# A nanobody against a Rhizobium/Agrobacterium diguanylate cyclase

The starting design was a 117-residue nanobody, modelled with all three CDR loops against a diguanylate cyclase from the Rhizobium/Agrobacterium group, or possibly one domain of it. All structures and effects on binding described here were computed, not measured.

Target: MPYLQSQHFRKTEERLTYGWAAPSPVQMEVANLTADPLTGFANLKEFYRLGSPLVGTCLSEGASCAVAIVDIDHFRRLNDTHCEETIAEVLKAIAAKLDAACGGGRHLLARLDDEEFGLLLVGFDGAAATDFCEKLRLEIADMRIASGDNHFSITVSIGLAEVYGPETFDNYLNAAEQFLFMAKSFGRNQVFSDHTVVLQAVG

Starting design: QWQLVESGGGLVQAGGSLRLSCTASGFKVSRSEVGWYRQTAGNEREWVAFIDFFDDTDYADSVKGRFTISRDNAKNTVYLQMNSLKPEDTAVYYCAARHVWSGQESWGQGTPVTVSS

Computed backbone of the complex, before any changes:
């Protein structure tokens, strides 16, 4: 006998477009519900609200774009060995690097959860986005972060998917997440994308 | 692989409270829609509570005002706070999740709750 699906599971885009009205902007205090208070970047909900149409715009204009997920390596160890204030400084330092690299343009920057950032890079084909993420990864690795009398370094792993085709935003995010899992599985502190898979096969 | 594990069930007197936990491994609850369901012997599983990808919640009429679903992303856990429990809330409680980006679904094995009069 086939298993009946729950009536309450549906696609994210259907939730945005069917008549469950978003609460009024006043009721939701939209500024507090659209941005991460620590970094000022879009939160996850805002990332979807802006990102899905932006991908659609890129495809309709024939513009290149790519989706990246940036994840802090060994974040649990960082939390276990540093105070909350130091962790907040790490997150703000990463956000500052991201903002300096691609803030203010057509790009979209988000904090997805405690240790992950999302990027939608407009005007970047897969090769350019991969090179950009590699430069970003190296800049983050070069940061020296103070903790009391000592300094430490952090690294990130990045999964990246090029946008070119009639896929949903969810599918591109899933692809980027899969590349991120590969980056972590192969030793962390690296970028995985379609353009990097050949290098792993040679090794 | 992807797993959900419920905990927190047990025996409680009518009018009491329990908090159920649903901890995920292999995927993030922050990337998921999560529901609580319950089942009594000889009956079909019934929906109880739901939290969507954007943290909007919904409840079955029989539990509105008494039950609260919430999510703690740092612990990768979804909770069902059950207050003002009644004997008719006695059931095995299940959580289920759908990872939004992949569309994959998973079910827990259930945690029994008994509410005595």
């Amino acid at each position: 006998m086939p298993y009946l699906q729950s009536q309450h599971f549906r696609k994210t885009e259907e939730r945005l477009t069917y008549g469950w009205a978003a609460p009024s902007p006043v009721q939701m205090e939209v500024a507090n519900l659209t941005a991460d208070p620590l970094t000022g970047f879009a939160n996850l909900k805002e990332f979807y609200r802006l990102g899905s149409p932006l991908v659609g715009t890129c495809l309709s204009e024939g513009a290149s774009c790519a989706v990246a997920i940036v994840d802090i390596d060994h974040f649990r160890r960082l939390n276990d060995t540093h105070c909350e204030e130091t962790i907040a400084e790490v997150l703000k330092a990463i956000a500052a690097k991201l903002d300096a690299a691609c803030g203010g343009g057509r790009h979209l920057l988000a904090r997805l959860d405690d240790e992950e950032f999302g990027l939608l890079l407009v005007g970047f084909d897969g090769a350019a986005a991969t090179d950009f993420c590699e430069k970003l990864r190296l800049e983050i690795a070069d940061m020296r972060i103070a903790s009391g009398d000592n300094h430490f370094s952090i690294t990130v792993s990045i999964g990246l998917a090029e946008v070119y085709g009639p896929e949903t935003f969810d599918n591109y995010l899933n692809a980027a997440e899969q590349f991120l899992f590969m980056a972590k599985s192969f030793g962390r502190n690296q970028v995985f994308s379609d353009h990097t898979v050949v290098l792993q096969a040679v090794g | 692989q992807w797993q959900l594990v419920e905990s927190g069930g047990g025996l409680v007197q009518a009018g009491g409270s329990l908090r159920l936990s649903c901890t995920a491994s292999g995927f993030k609850v922050s990337r998921s829609e999560v529901g609580w369901y319950r089942q009594t012997a000889g009956n079909e599983r019934e929906w109880v509570a739901f939290i969507d990808f954007f943290d909007d919640t919904d409840y079955a009429d029989s539990v509105k005002g008494r039950f609260t679903i919430s999510r703690d992303n740092a612990k990768n856990t979804v909770y069902l706070q059950m207050n003002s429990l009644k004997p008719e809330d006695t059931a095995v409680y299940y959580c289920a999740a759908r990872h939004v980006w992949s569309g994959q679904e998973s079910w827990g094995q259930g945690t029994p709750v008994t509410v005595s009069s």

Numbering is sequential along each chain and follows no antibody scheme. In the binder's CDR1, Lys28 and Arg31 formed salt bridges with target Asp113 and Glu116, and Glu33 lay against target Phe9. In CDR2, Phe50 met target His8 and Phe9, Asp52 paired with target Arg15, and Phe53 and Phe54 covered a helical patch around target Leu44, Lys45 and Tyr48.

In CDR3, Arg98 rested on target Phe9 and His99 hydrogen-bonded to target Glu177. Binder Trp101 sat among target Ile69, Asp170, Leu173, Asn174 and Glu177, with a hydrogen bond to Tyr48. Each mutant was made from the best design so far, called the parent.

## CDR1 and the acidic patch

With tyrosine in place of Arg31, the mutant outperformed the starting design in silico. The arginine's salt bridges to target Asp113 and Glu116 gave way to a ring packed against both residues and Leu112, with a hydrogen bond to Glu116. Binder Lys28 also lost its bridge to Glu116. Exposed ion pairs compete with water, so packing combined with a hydrogen bond may have been worth more than charge. This mutant became the parent.

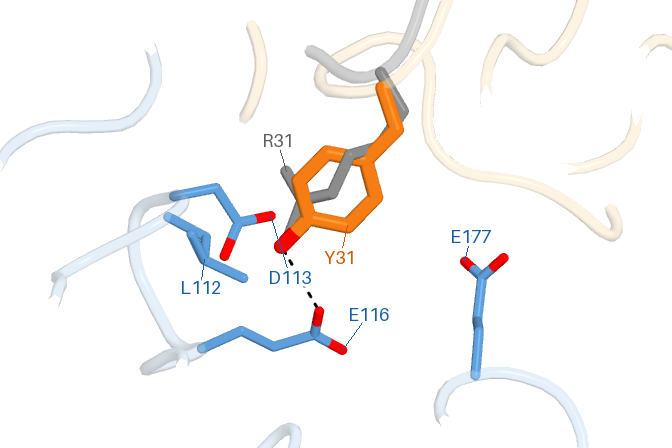
Tyrosine (new, orange) in place of Arg31 (old, gray), with target Leu112, Asp113, Glu116 and Glu177 in blue. In every panel, a dashed line is a polar contact in that particular model; a bond that most other predictions lack is treated as absent in the text.

## CDR2, CDR3 and the target's helices

Lysine in place of Arg98, in CDR3, gave a poorer predicted binder. Arginine had lain against target Phe9 and hydrogen-bonded to the backbone of Arg10, whereas lysine only grazed Gln5. The binder shifted, parting its Glu33 from target Phe9 and its Phe50 from target His8. Keeping the positive charge was evidently not enough to keep this arrangement.

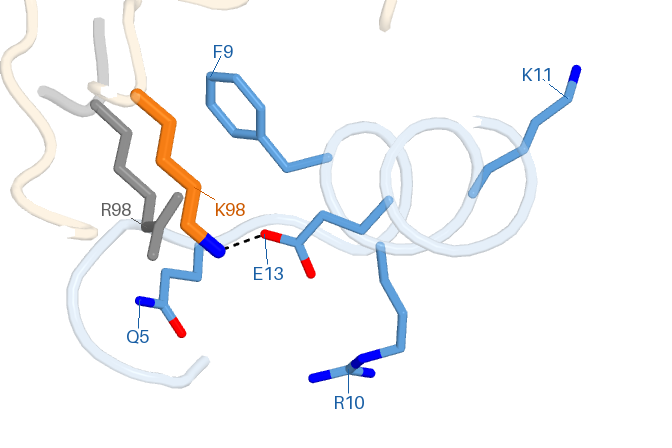
Lysine in place of Arg98, near target Gln5, Phe9 and Arg10.

The predicted effect of threonine in place of Asp56, in CDR2, was negative. Neither side chain held a consistent contact with the target, so the cause was probably indirect. Binder Ser30 lost its hydrogen bond to target Asp113, and binder Phe50 and Phe54 came off target Phe9 and Tyr48, respectively, although CDR3 gained contacts.

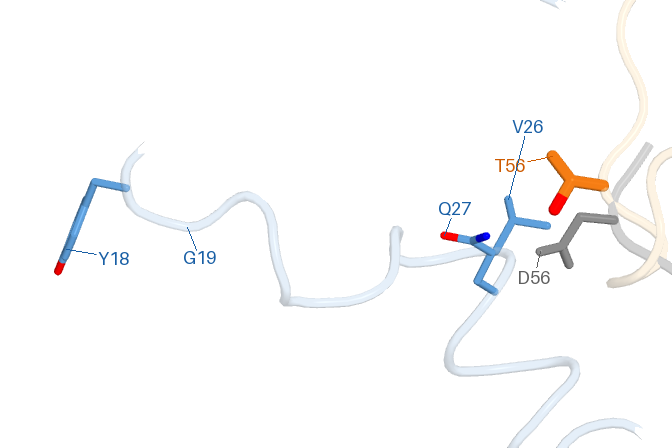
Threonine in place of Asp56, with target Tyr18, Gly19, Val26 and Gln27.

Aspartate in place of Phe54, in CDR2, was predicted to destabilize the complex. The ring had spanned target Arg15, Leu16, Leu44, Lys45 and Tyr48, while aspartate reached only Lys45, forming a salt bridge. The pose moved, and target Tyr48 lost its packing with binder Phe53 and its hydrogen bond to binder Trp101. The ion pair apparently could not repay the loss of broad nonpolar contact.

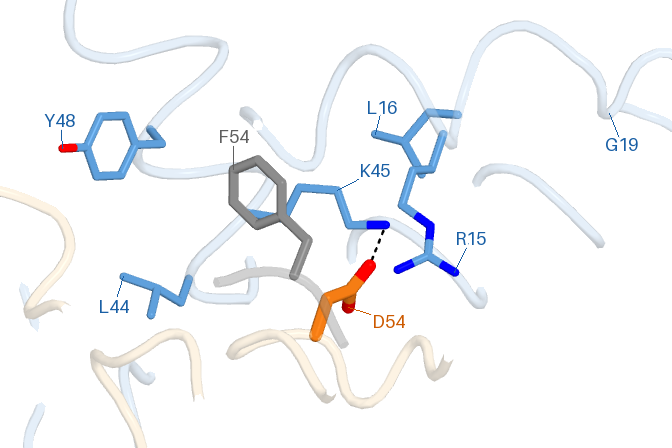
Aspartate in place of Phe54, among target Arg15, Leu16, Leu44, Lys45 and Tyr48.

The mutant with alanine in place of Ser102, in CDR3, underperformed in silico. Both residues merely brushed target Asn174, which explained little. Despite some new contacts elsewhere, target Tyr48 lost its hydrogen bond to binder Trp101 and its packing with binder Phe54. The serine hydroxyl may have helped shape the loop that presented the tryptophan.

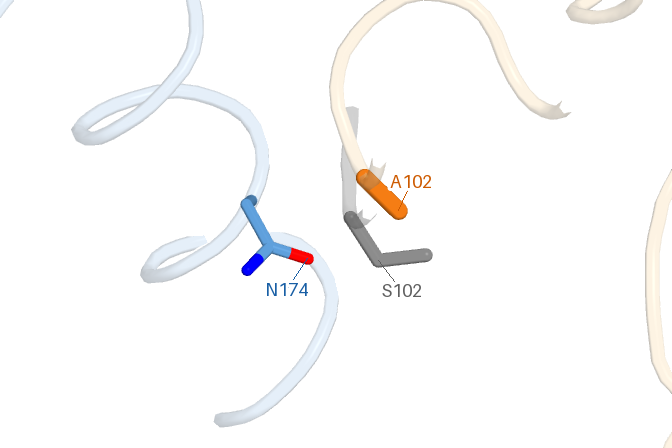
Alanine in place of Ser102, beside target Asn174.

Glutamate in place of Phe54 made a far poorer predicted binder. Of the ring's wide footprint only contact with target Lys45 remained, this time without a salt bridge. The binder again shifted, and its Phe53 and Trp101 lost the same interactions with target Tyr48. Together, the two acidic mutants suggested that this patch needed nonpolar cover despite its positive charges.

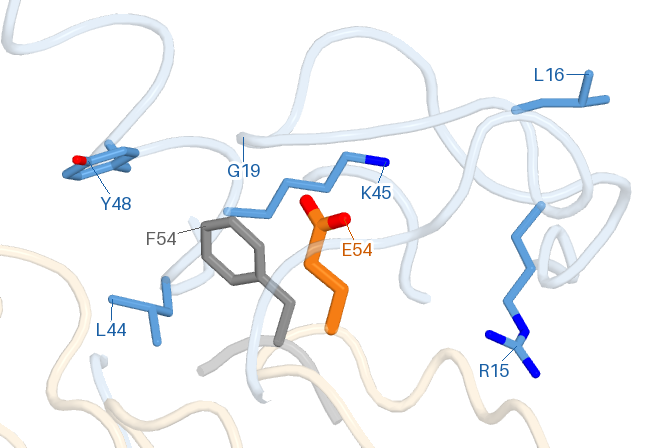
Glutamate in place of Phe54, among target Arg15, Leu16, Leu44, Lys45 and Tyr48.

Tryptophan in place of Val100, in CDR3, had a negative predicted effect. Valine had touched target Thr12, and the much larger indole settled on target Tyr48. Binder Phe54 then lost target Leu16 and Tyr48, and binder Trp101 traded its hydrogen bond to Tyr48 for one to Glu177. The new ring seemed to compete for a surface that was already well occupied.

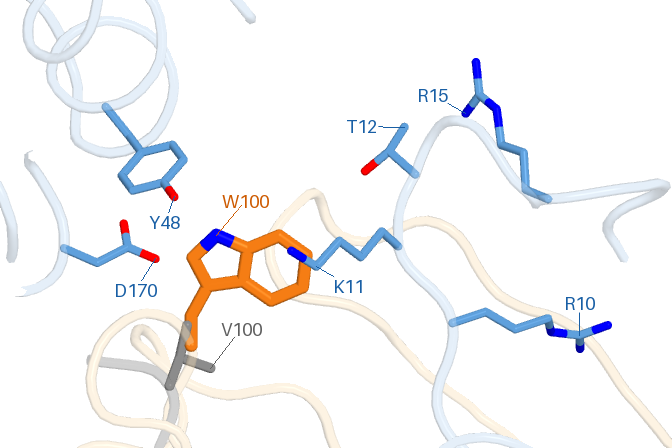
Tryptophan in place of Val100, with target Thr12, Arg15 and Tyr48.

With isoleucine in place of Phe54, the mutant underperformed the parent in silico. Isoleucine retained target Lys45 but gave up Arg15, Leu16, Leu44 and Tyr48. Hydrophobicity alone therefore seemed insufficient: a short, branched side chain probably lacked the reach and flat face that let phenylalanine span the patch.

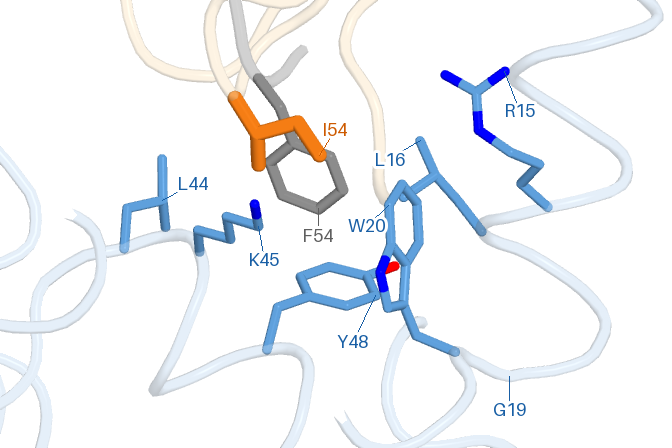
Isoleucine in place of Phe54, among target Arg15, Leu16, Leu44, Lys45 and Tyr48.

Serine in place of Asp52, in CDR2, was predicted to destabilize the complex severely. Aspartate had lain against target Arg15 in the parent and formed a salt bridge with it in the starting design. The mutant could not be placed reliably on the target, so its contacts could not be read. Loss of the charge pairing or of the loop's shape was plausible, but neither was established.

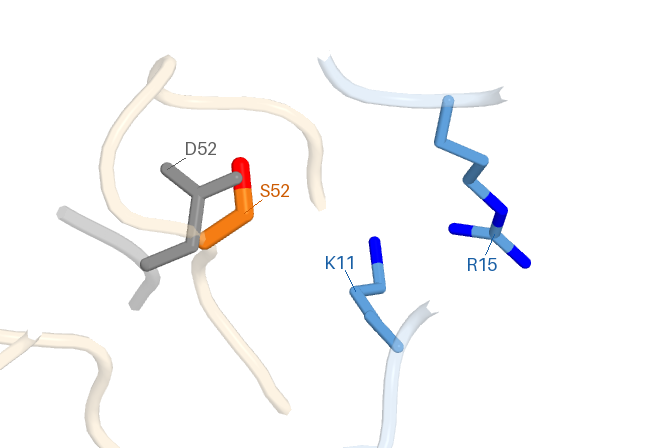
Serine in place of Asp52, with target Lys11 and Arg15.

## CDR1 and CDR2 around target Phe9 and Leu44

Serine in place of Gly35, at the end of CDR1, left predicted binding essentially unchanged. Glycine had scarcely reached target Phe9, whereas serine packed against it, and binder Glu33 gained a hydrogen bond to target Thr12. These additions brought no evident benefit, and the parent kept its glycine.

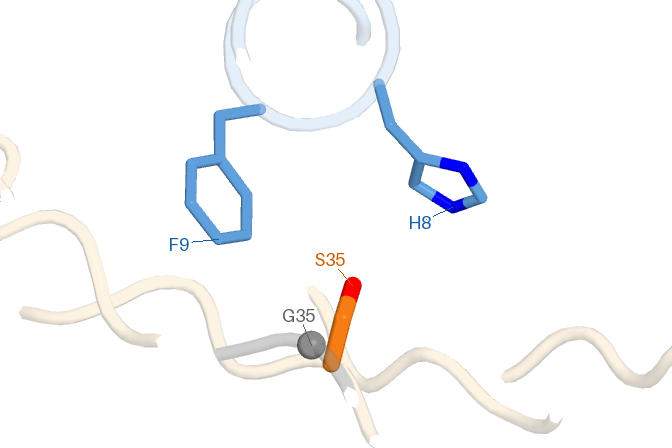
Serine in place of Gly35, beside target His8 and Phe9.

The predicted effect of tryptophan in place of Phe53, in CDR2, was strongly negative. The indole kept target Leu44 and Tyr48 but lost Thr12, and the binder moved. Its Phe54 came away from target Leu16 and Tyr48, and its Phe50 from target Phe9. The larger, rigid ring probably could not fit without displacing its neighbours.

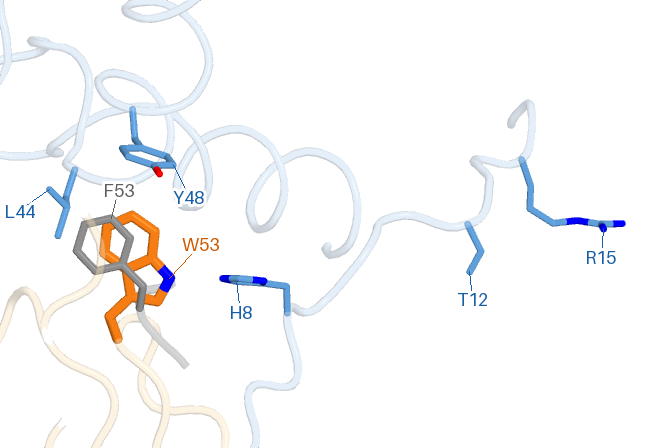
Tryptophan in place of Phe53, with target Thr12, Leu44 and Tyr48.

Methionine in place of Phe53 gave a better predicted binder. Like tryptophan, it kept target Leu44 and Tyr48 and lost Thr12, so that loss could not explain their opposite outcomes. Binder Ser30 gained packing against target Asp113, while binder Tyr31 and Phe54 stopped packing against target Glu116 and Leu16, respectively. A slim, flexible side chain may simply have fitted the patch more comfortably than either ring. This mutant, carrying Tyr31 and Met53, became the parent.

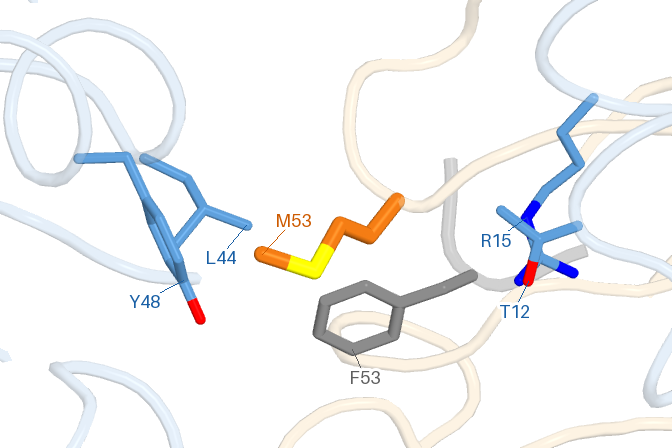
Methionine in place of Phe53, with target Thr12, Arg15, Leu44 and Tyr48.

## The loop bases and the rim

With leucine in place of Val34, in CDR1, the mutant roughly matched the parent in silico. Neither residue engaged the target consistently, as expected at a position that usually faces the nanobody's core. Binder Phe50 picked up a contact with target Thr12, but the edit was not carried forward.

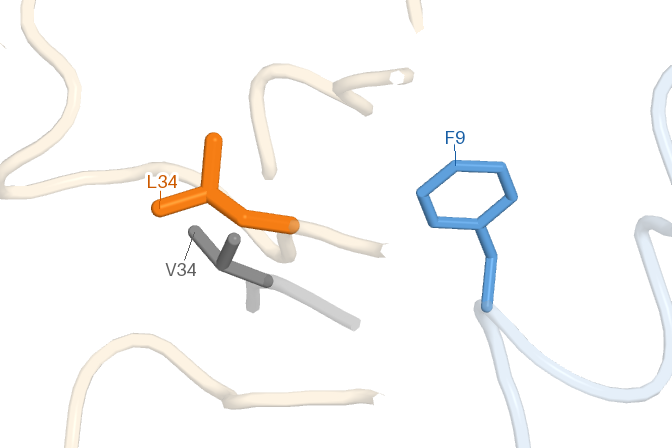
Leucine in place of Val34, with target Phe9.

Threonine in place of Asp58, in CDR2, had a neutral predicted effect and was not kept. The position made no lasting contact with the target before or after, which suggested that its charge mattered little to the interface.

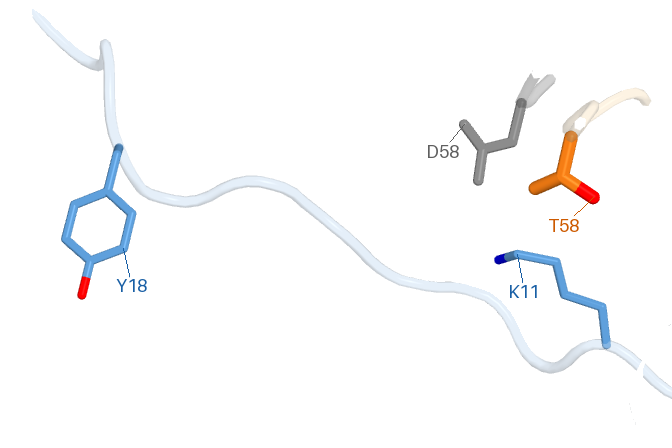
Threonine in place of Asp58, with target Lys11 and Tyr18.

Valine in place of Ala96, at the base of CDR3, was predicted neither to stabilize nor to destabilize the complex appreciably. Alanine had only skimmed target Phe9, and valine found no regular partner, so there was probably little to lose. Alanine stayed.

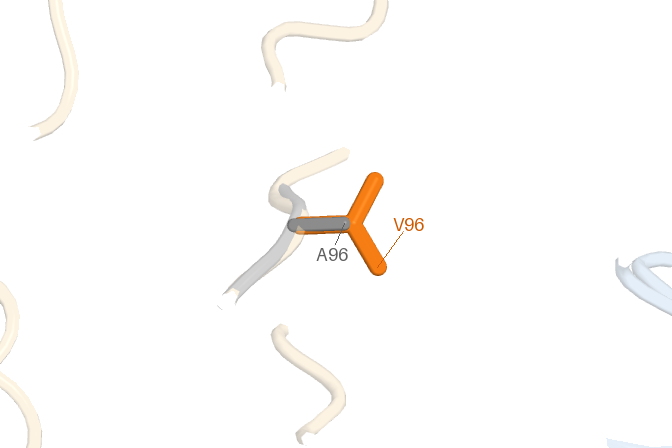
Valine in place of Ala96, with the parent laid onto the new pose and no target residue near enough to draw.

Proline in place of Ala96 performed about as well as the parent in silico. It lightly touched target Leu4 as well as Phe9, and the pose shifted. Proline restricts the backbone and removes an amide hydrogen, so a neutral interface prediction said little about its cost to folding. The parent was retained.

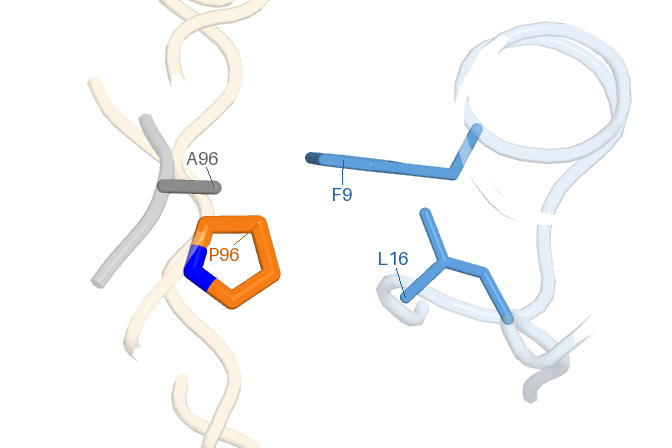
Proline in place of Ala96, with target Phe9 and Leu16.

Valine in place of Arg98 made little difference to predicted binding and was not adopted. Packing against target Phe9 was exchanged for packing against Leu4. Arginine and its charge thus appeared dispensable, even though lysine had underperformed. One reading was that the position needed real contact with this nonpolar surface, which arginine and valine made and lysine did not.

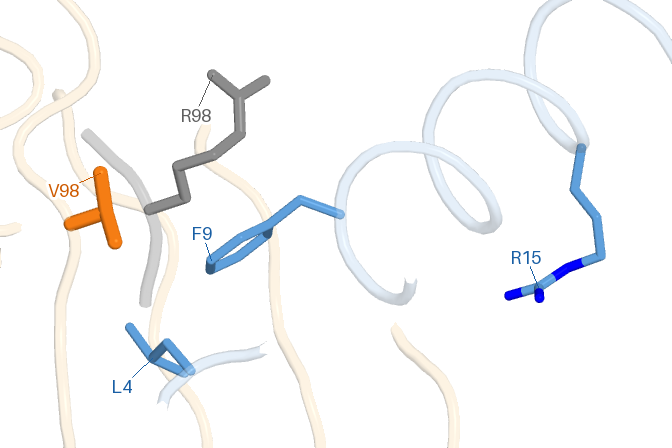
Valine in place of Arg98, with target Leu4, Phe9 and Arg15.

Methionine in place of Asp58 gave a predicted binder on a par with the parent. Where aspartate had had no consistent partner, methionine reached target Pro23 and Met28 in a shifted pose, and binder Asp56 also met Met28. Extra contact at the rim apparently brought no net gain, and the edit was dropped.

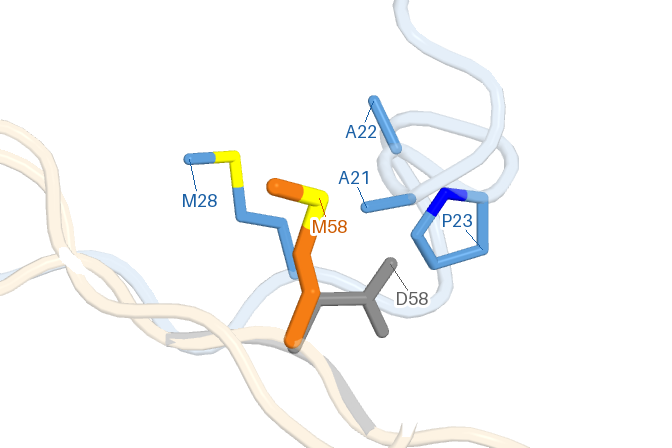
Methionine in place of Asp58, with the parent laid onto the new pose, near target Pro23 and Met28.

## The whole interface

The best design carried tyrosine in place of Arg31 and methionine in place of Phe53, each of which had improved on its own parent. It far outperformed the starting design in silico, and its interface was predicted with confidence.

Final design: QWQLVESGGGLVQAGGSLRLSCTASGFKVSYSEVGWYRQTAGNEREWVAFIDMFDDTDYADSVKGRFTISRDNAKNTVYLQMNSLKPEDTAVYYCAARHVWSGQESWGQGTPVTVSS

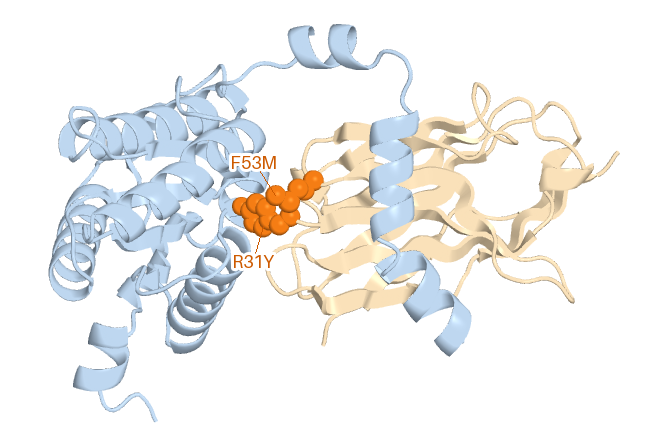
The final complex, with the target pale blue, the binder pale orange and the edited side chains, Tyr31 and Met53, as orange spheres.

At the target's acidic patch, the predictions favored a mix of charge, hydrogen bonding and packing. Binder Lys28 ended up bridging target Asp113 and Glu115, and binder Ser30 hydrogen-bonded to Asp113. At position 31, a tyrosine that covered target Leu44, Leu112 and Asp113 and bonded to Glu116 was preferred to arginine.

Over target Leu44, Lys45 and Tyr48, they favored a flexible hydrophobic methionine at binder position 53, a phenylalanine ring at 54 and an aspartate at 56, which paired with Lys45 in the final model. In CDR3, the unedited His99 and Trp101 held the surface around target Glu177, while position 98 could use arginine or valine to pack near the target's N-terminus.

The predictions disfavored tryptophan at binder positions 53 and 100, acids or isoleucine at 54, lysine at 98, and the replacements tried for Asp52, Asp56 and Ser102. Many of these poorer mutants disturbed the binder's hold on target Tyr48, whereas added contacts at the rim changed little. Above all, the predictions favored keeping binder positions 53, 54 and 101 seated together around that tyrosine.